Designing a minibinder against a Sphingomonas hemerythrin-like protein

This site asks a binder to satisfy two kinds of chemistry at once. On the hemerythrin-like domain-containing protein from Sphingomonas, a largely helical surface sets methionine, valine and tyrosine beside arginines and acids. A partner has to cover the nonpolar parts without leaving nearby charges stranded.

The target sequence is: MSYPRLMRQHATIEALAADLLHIVQGPRCPEAAGATLRRLAMLIRDHHAEEERILSTTADLAARDRYDQAATAAMRDVVAQNEDWGAFVYRWCPGAIAADWPGFARAAQAMVADMHRRHAREIDILYSLGVHYGVLETAE

The starting binder, of 64 residues, is: LSRAEIEELIERYPRPPDLWNAFQNLLDEEDSDDSDDSDEEEEEHMDLFFEIADEYQARRKAAA

Computed backbone of the complex, before any changes:
Amino acid sequence: MSYPRLMRQHATIEALAADLLHIVQGPRCPEAAGATLRRLAMLIRDHHAEEERILSTTADLAARDRYDQAATAAMRDVVAQNEDWGAFVYRWCPGAIAADWPGFARAAQAMVADMHRRHAREIDILYSLGVHYGVLETAE
Amino acid sequence: LSRAEIEELIERYPRPPDLWNAFQNLLDEEDSDDSDDSDEEEEEHMDLFFEIADEYQARRKAAA
């Protein structure tokens, strides 16, 4: 696992999220929004799986050290992210997007803003722990 | 993954976060390879999942 790879995943996910926002700011097009959301869901699934591996590898080490509070916070963040994302994806199935386009536009905007905050916390806490314990390599 | 398997997940896990997590775990069991060769298959399973979820949400809305 490498820090640069995780940062590329952030960039790819954020770019696709920006595409989703462009779609919801334009004419009503539930099919395009739904397809983009499904692609985003696939990318986020892969990204979260990598983060769970970092957490599982670092949690035991951090618990025996002075960073147990940071490890607890990182675990809470990963769990909350998975919970919130699962709820968002199921809430906004294709029929729901078609039925409430303005609601989806607002929810997508909030989700992308929250995504940027979550990516920043991942860097500050989870990735910092991973680098500290040598789980994340800093070189390609 | 089959339609019947996804329908069983939706009935077993009424909380959406639990359902999403169970679906992800089932995908991982079907594909334990780290290769990206299965992206097309994963997309098909993702499309099927949302199709079935959409049907269930429509049925629940009609029943309410």

Every structure and outcome here is computed, and none has been measured. All changes are in the binder, and each design is compared with the template, the best design up to that point.

We begin with Gln24 to Trp, Glu43 to Ile and Ala53 to Leu, at positions touching the target's Arg45, Met42 and Tyr90, respectively. With these changes, predicted binding improves, and this becomes the template. Trp24 adds the target's Met42, Ile43 keeps it, and Leu53 adds Cys93, although the binder's Glu42 loses its salt bridge to Arg45. More nonpolar coverage plausibly helps, but no single change can take the credit.

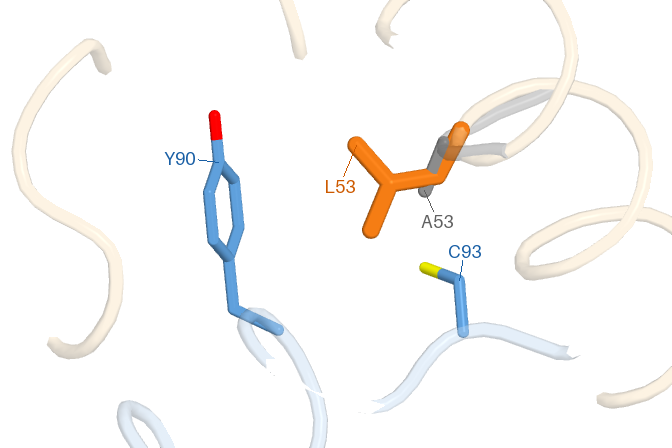
Ala53 to Leu beside Tyr90 and Cys93, with the old side chain gray, the new one orange and target residues blue. Dashes in these pictures mark polar contacts in a single prediction; only those that persist from model to model count as bonds in the text.

Arg15 to Met replaces a loop residue that forms a salt bridge with the target's Glu83. The variant's modelled engagement with the target likely fades sharply. No reliable binding arrangement emerges. Methionine cannot pair with a carboxylate, so the charge may have helped position the binder.

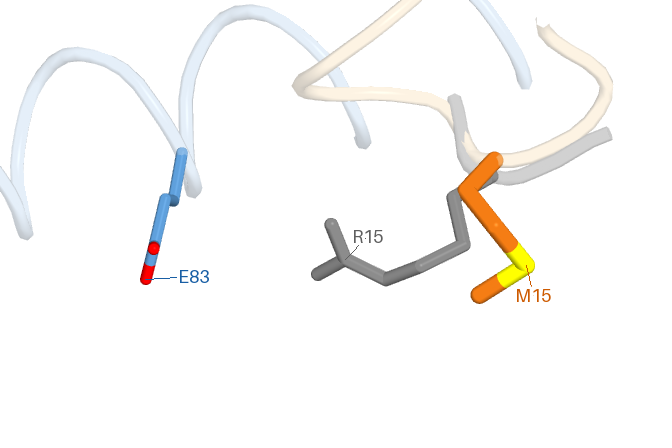
Arg15 to Met near the target's Glu83.

Next come Trp24 to Met, Asp39 to Glu and Gln57 to Asn. The tryptophan lies against the target's Met42 and Arg45, the aspartate grazes Met42, and the glutamine hydrogen-bonds to the backbone of Tyr90. This variant is predicted to bind less tightly than the template. Met24 and Glu39 keep the same partners, but the shorter Asn57 loses the hydrogen bond. That loss or the missing indole could be responsible.

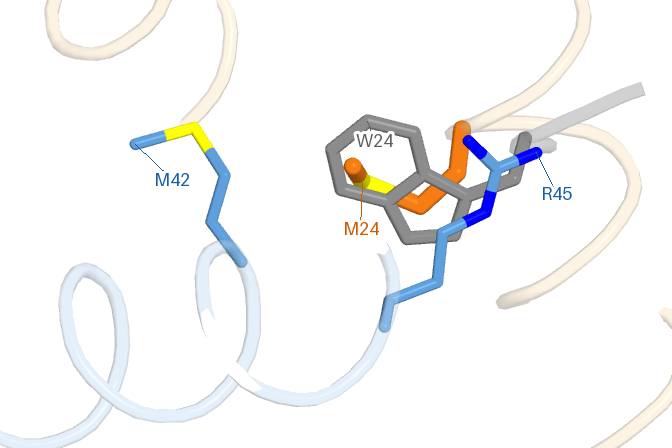
Trp24 to Met beside the target's Met42 and Arg45.

Pro16 to Met, Pro17 to Trp and Gln57 to Tyr alter two prolines resting on the target's Tyr90 and Glu83, along with that same glutamine. The prediction is a large loss in complex formation. The binder finds no convincing placement. Prolines constrain the start of its second helix, and bulkier replacements may disturb that geometry, though the three changes cannot be separated.

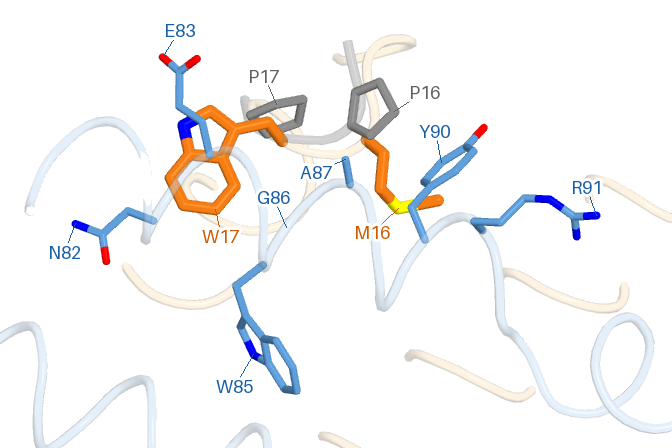
Pro16 to Met and Pro17 to Trp, overlaid on the template's pose near the target's Glu83, Ala87 and Tyr90.

Trp24 to Leu exchanges the ring that spans the target's Met42 and Arg45. It is likely a setback. Leucine reaches only Arg45, and the return of the binder's Glu42 salt bridge does not compensate. A broad ring probably covers these two long side chains better.

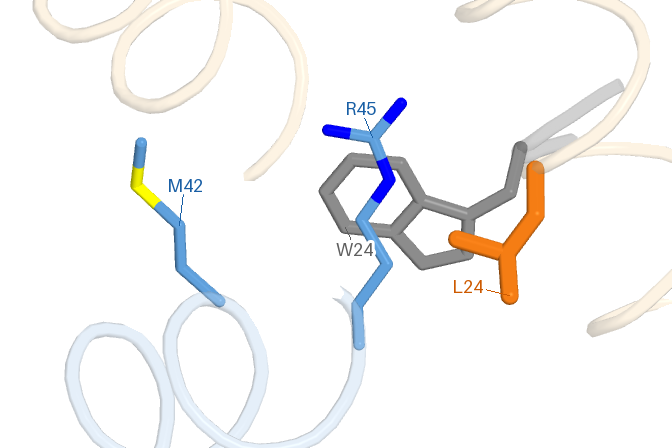
Trp24 to Leu beside the target's Met42 and Arg45.

Asp54 to Ala trims a residue that sits against the target's Cys93 and Pro94 and hydrogen-bonds to the backbone of Gly95. With this change, modelled binding weakens greatly. The complex has no dependable geometry. A methyl group cannot accept a hydrogen bond, which suggests that the aspartate secures this end of the interface.

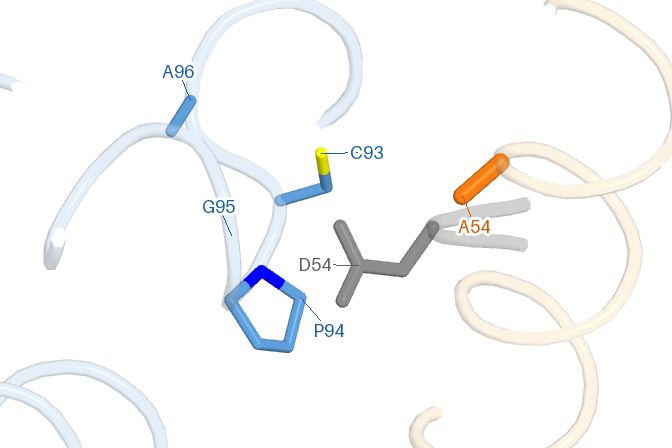
Asp54 to Ala near the target's Cys93, Pro94 and Gly95.

Trp20 to Glu replaces an indole nestled among the target's Ala41, Trp85, Gly86 and Val89. Engagement is expected to fade. The binder shifts, Glu20 hydrogen-bonds to Tyr90, and the binder's Leu19 and Trp24 lose their contacts with Tyr90 and Met42, respectively. A carboxylate seems poorly suited to the nonpolar patch that the ring covered.

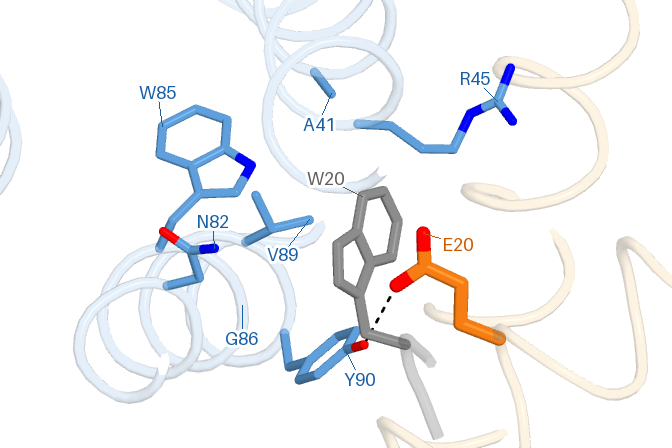
Trp20 to Glu near the target's Ala41, Trp85, Gly86, Val89 and Tyr90.

Phe50 to Met changes a side chain lying against the target's Arg38, Val89 and Cys93. This variant is predicted to bind far more tightly, and it becomes the template. Methionine keeps all three partners, while the binder's Pro16, Trp20 and Ile43 gain contacts with Ala87, Asn82 and Arg39, respectively. Perhaps a flexible chain lets the whole face settle closer than a rigid ring allows.

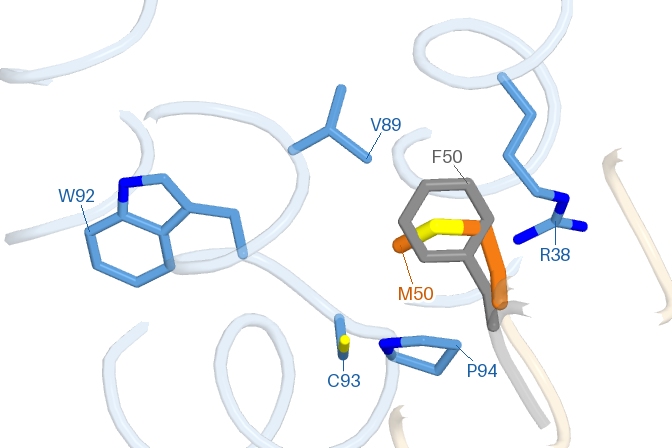
Phe50 to Met among the target's Arg38, Val89 and Cys93.

Asp28 to Ser removes an acid paired with the target's Arg45. The computed result is essentially no difference, and the template keeps Asp28. Serine makes no persistent contact, so this salt bridge apparently contributes little, perhaps because water competes well for both charges.

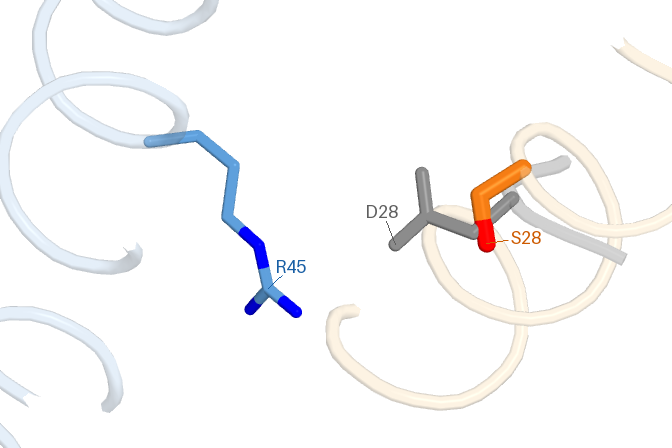
Asp28 to Ser near the target's Arg45.

Pro17 to Tyr replaces the proline resting on the target's Glu83. It is likely a major setback. Tyrosine still touches Glu83, but the binder's Asn21 loses a hydrogen bond to the target's Asn82. The proline's compact shape and constrained backbone may be what keeps this helix seated.

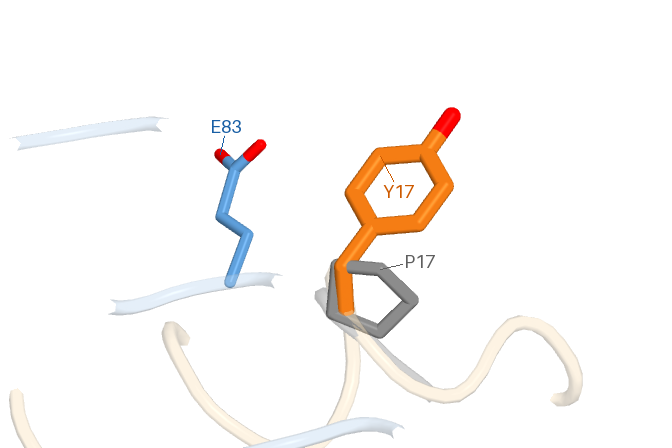
Pro17 to Tyr beside the target's Glu83.

Trp20 to Asn, Trp24 to Tyr and Met50 to Tyr arrive together. On the target, Trp20 covers Ala41, Gly86 and Val89 and hydrogen-bonds to Asn82, Trp24 covers Met42 and Arg45, and Met50 meets Arg38, Val89 and Cys93. With these changes, predicted binding weakens sharply. No credible complex forms. Three packing residues become more polar at once, and any of them could account for the loss.

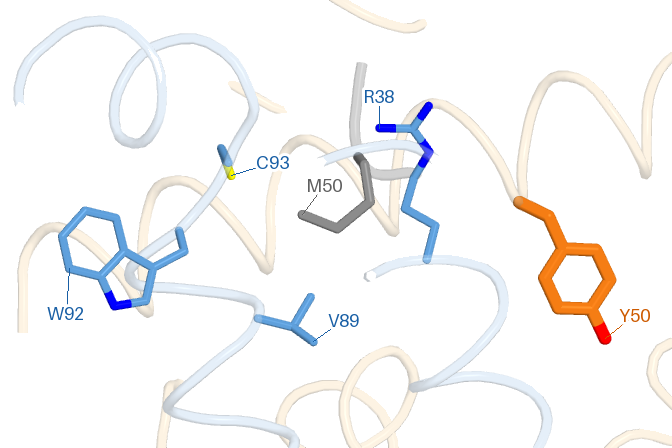
Met50 to Tyr, overlaid on the template's pose near the target's Arg38, Val89 and Cys93.

Leu53 to Met alters the residue against the target's Tyr90 and Cys93. Computed engagement falls steeply. Methionine retains both partners, and only a contact elsewhere, between the binder's Glu42 and the target's Met42, disappears. The contacts do not explain so large an effect.

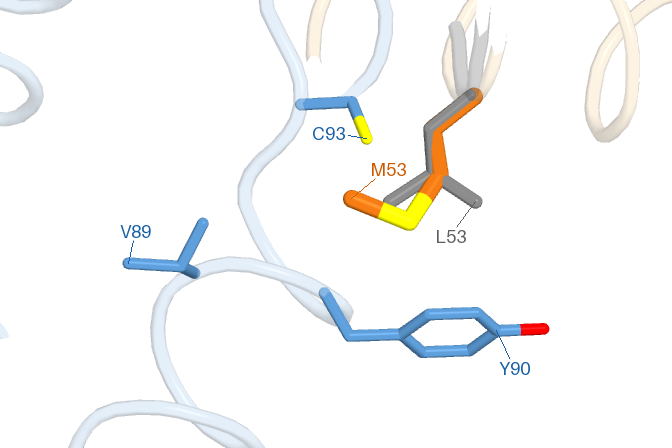
Leu53 to Met beside the target's Tyr90 and Cys93.

The binder's Met46 to Asp changes a residue lying on the target's Arg38 and Val89. This variant is expected to bind much less tightly. Its position on the target becomes uncertain. Although an arginine is nearby, the methionine probably uses its hydrocarbon stem, and a short acid beside valine would be costly to bury.

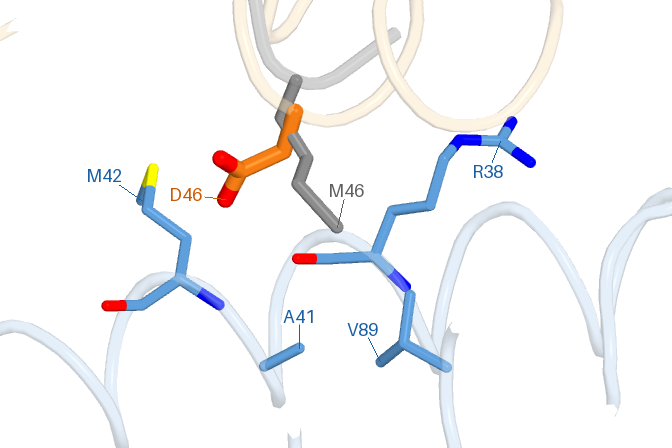
Met46 to Asp, overlaid on the template's pose near the target's Arg38 and Val89.

Pro16 to Ile, Asp28 to Asn and Asp47 to Ser affect a proline on the target's Ala87 and Tyr90 and two acids paired with Arg45 and Arg38, respectively. The prediction is a large loss, with no well-defined complex. Since removing the charge at 28 was tolerated earlier, suspicion falls more on positions 16 and 47, though neither is tested alone.

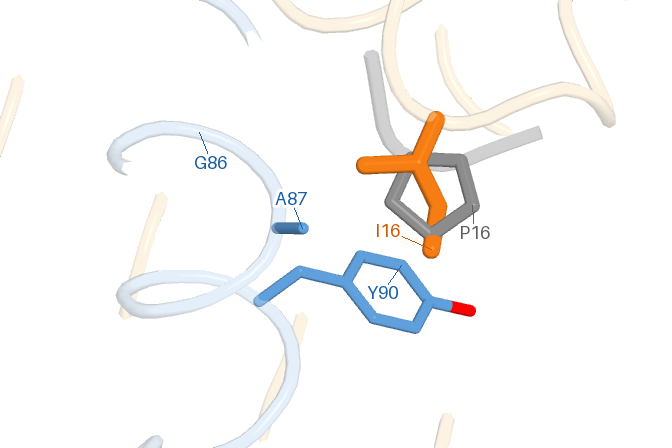
Pro16 to Ile near the target's Ala87 and Tyr90.

Asp54 to Gly removes the side chain that meets the target's Cys93, Pro94 and Gly95. It is likely a setback. Glycine only brushes Cys93, and the hydrogen bond is gone. Both replacements at this position point to the value of the carboxylate, though it is unclear why glycine costs less than alanine.

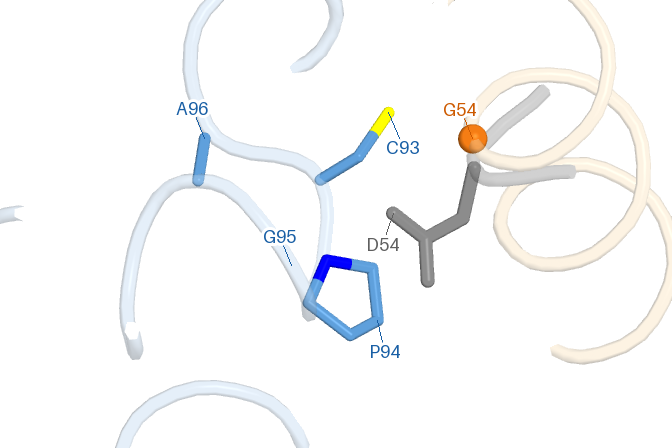
Asp54 to Gly near the target's Cys93, Pro94 and Gly95.

Leu53 to Val shortens the side chain touching the target's Tyr90 and Cys93. With this change, modelled binding holds about steady, and the template keeps leucine. Valine retains only Tyr90, so the Cys93 contact looks dispensable. Given the methionine result, a compact, branched shape may matter more than reach.

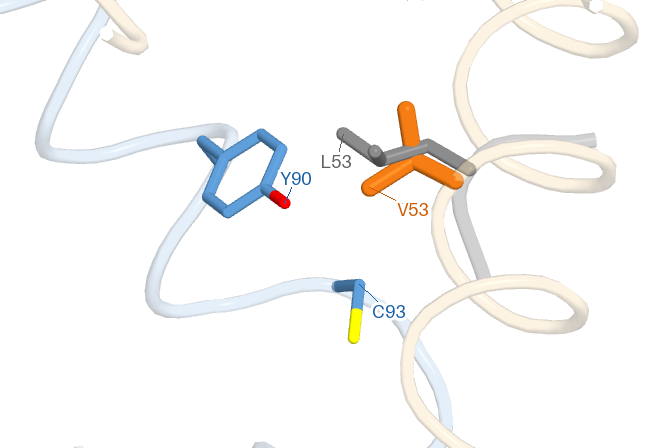
Leu53 to Val beside the target's Tyr90 and Cys93.

Pro16 to Ala and Pro17 to Gly come with Glu42 to Met. The prolines rest on the target's Ala87, Tyr90 and Glu83, while the glutamate touches its Met42 and lies near its like-charged Asp46. Predicted engagement fades markedly. The new residues at 16 and 42 keep their packing partners, but Gly17 scarcely reaches Glu83 and the binder's Trp20 loses its hold on Asn82. A loosened helix start is a plausible cause, though the methionine cannot be excluded.

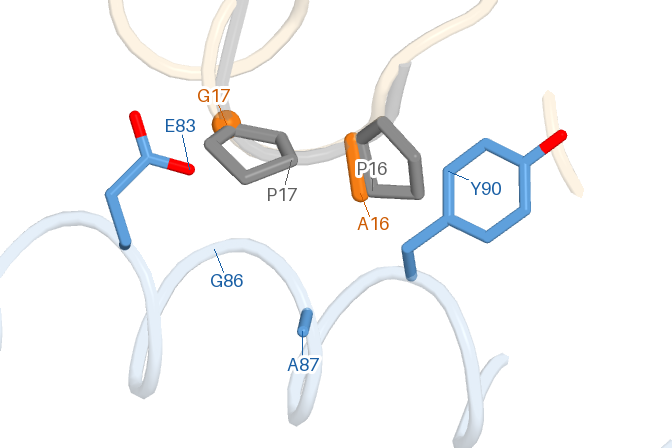
Pro16 to Ala and Pro17 to Gly near the target's Glu83, Ala87 and Tyr90.

Glu42 to Arg reverses the charge of the binder residue that touches the target's Met42 and approaches its Asp46. This variant is predicted to bind more tightly, and it becomes the template. Arg42 forms a salt bridge with Asp46, and the binder's Glu40 gains one with the target's Arg39. These pairings apparently outweigh the new proximity to the target's positive Arg45.

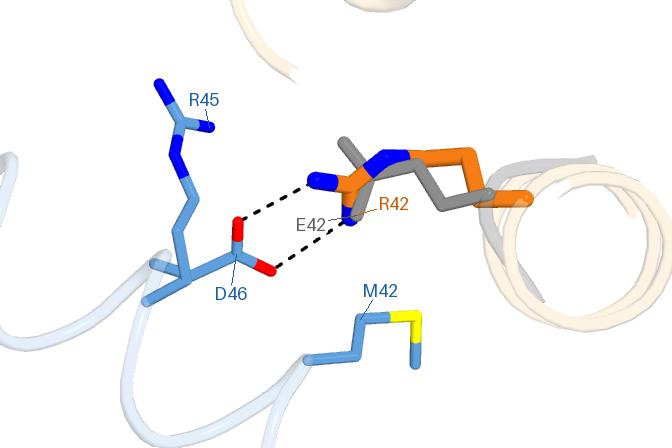
Glu42 to Arg near the target's Met42, Arg45 and Asp46.

That design is the best overall, carrying Trp24, Arg42, Ile43, Met50 and Leu53. Its interface is modelled with confidence, and it is predicted to bind far better than the starting binder.

Its sequence is: LSRAEIEELIERYPRPPDLWNAFWNLLDEEDSDDSDDSDEERIEHMDLFMEILDEYQARRKAAA

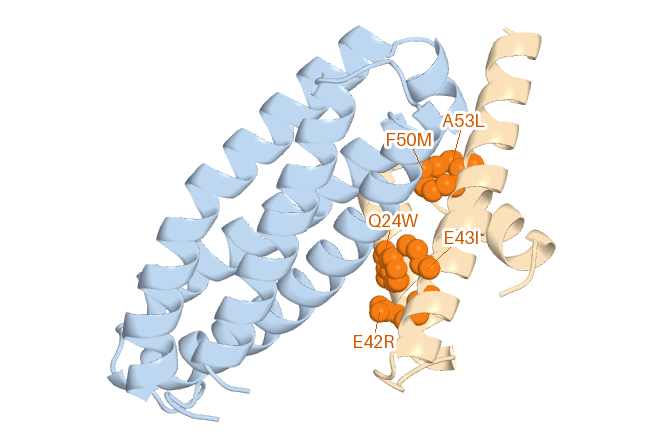
The final complex, with the target pale blue, the binder pale orange and side chains that differ from the start as orange spheres.

For this target, the predictions favor a nonpolar center with well-placed polar residues around it. They favor tryptophan at binder position 20, over the target's Gly86 and Val89, and at 24, across its Met42 and Arg45. Methionine suits binder position 46, against Arg38, and suits 50 much better than phenylalanine does, while 53 takes leucine or valine against Tyr90. Around this center, they favor the binder's Arg15 near Glu83, its Asp54 on the Gly95 backbone, and its Arg42 opposite the target's Asp46. The binder's Asp28 appears optional, and the evidence for its Pro16, Ile43, Asp47 and Gln57 comes only from combined changes. The predictions argue against acids at 20 or 46, methionine at 53, trimming Asp54, and replacing Pro17, especially with tyrosine.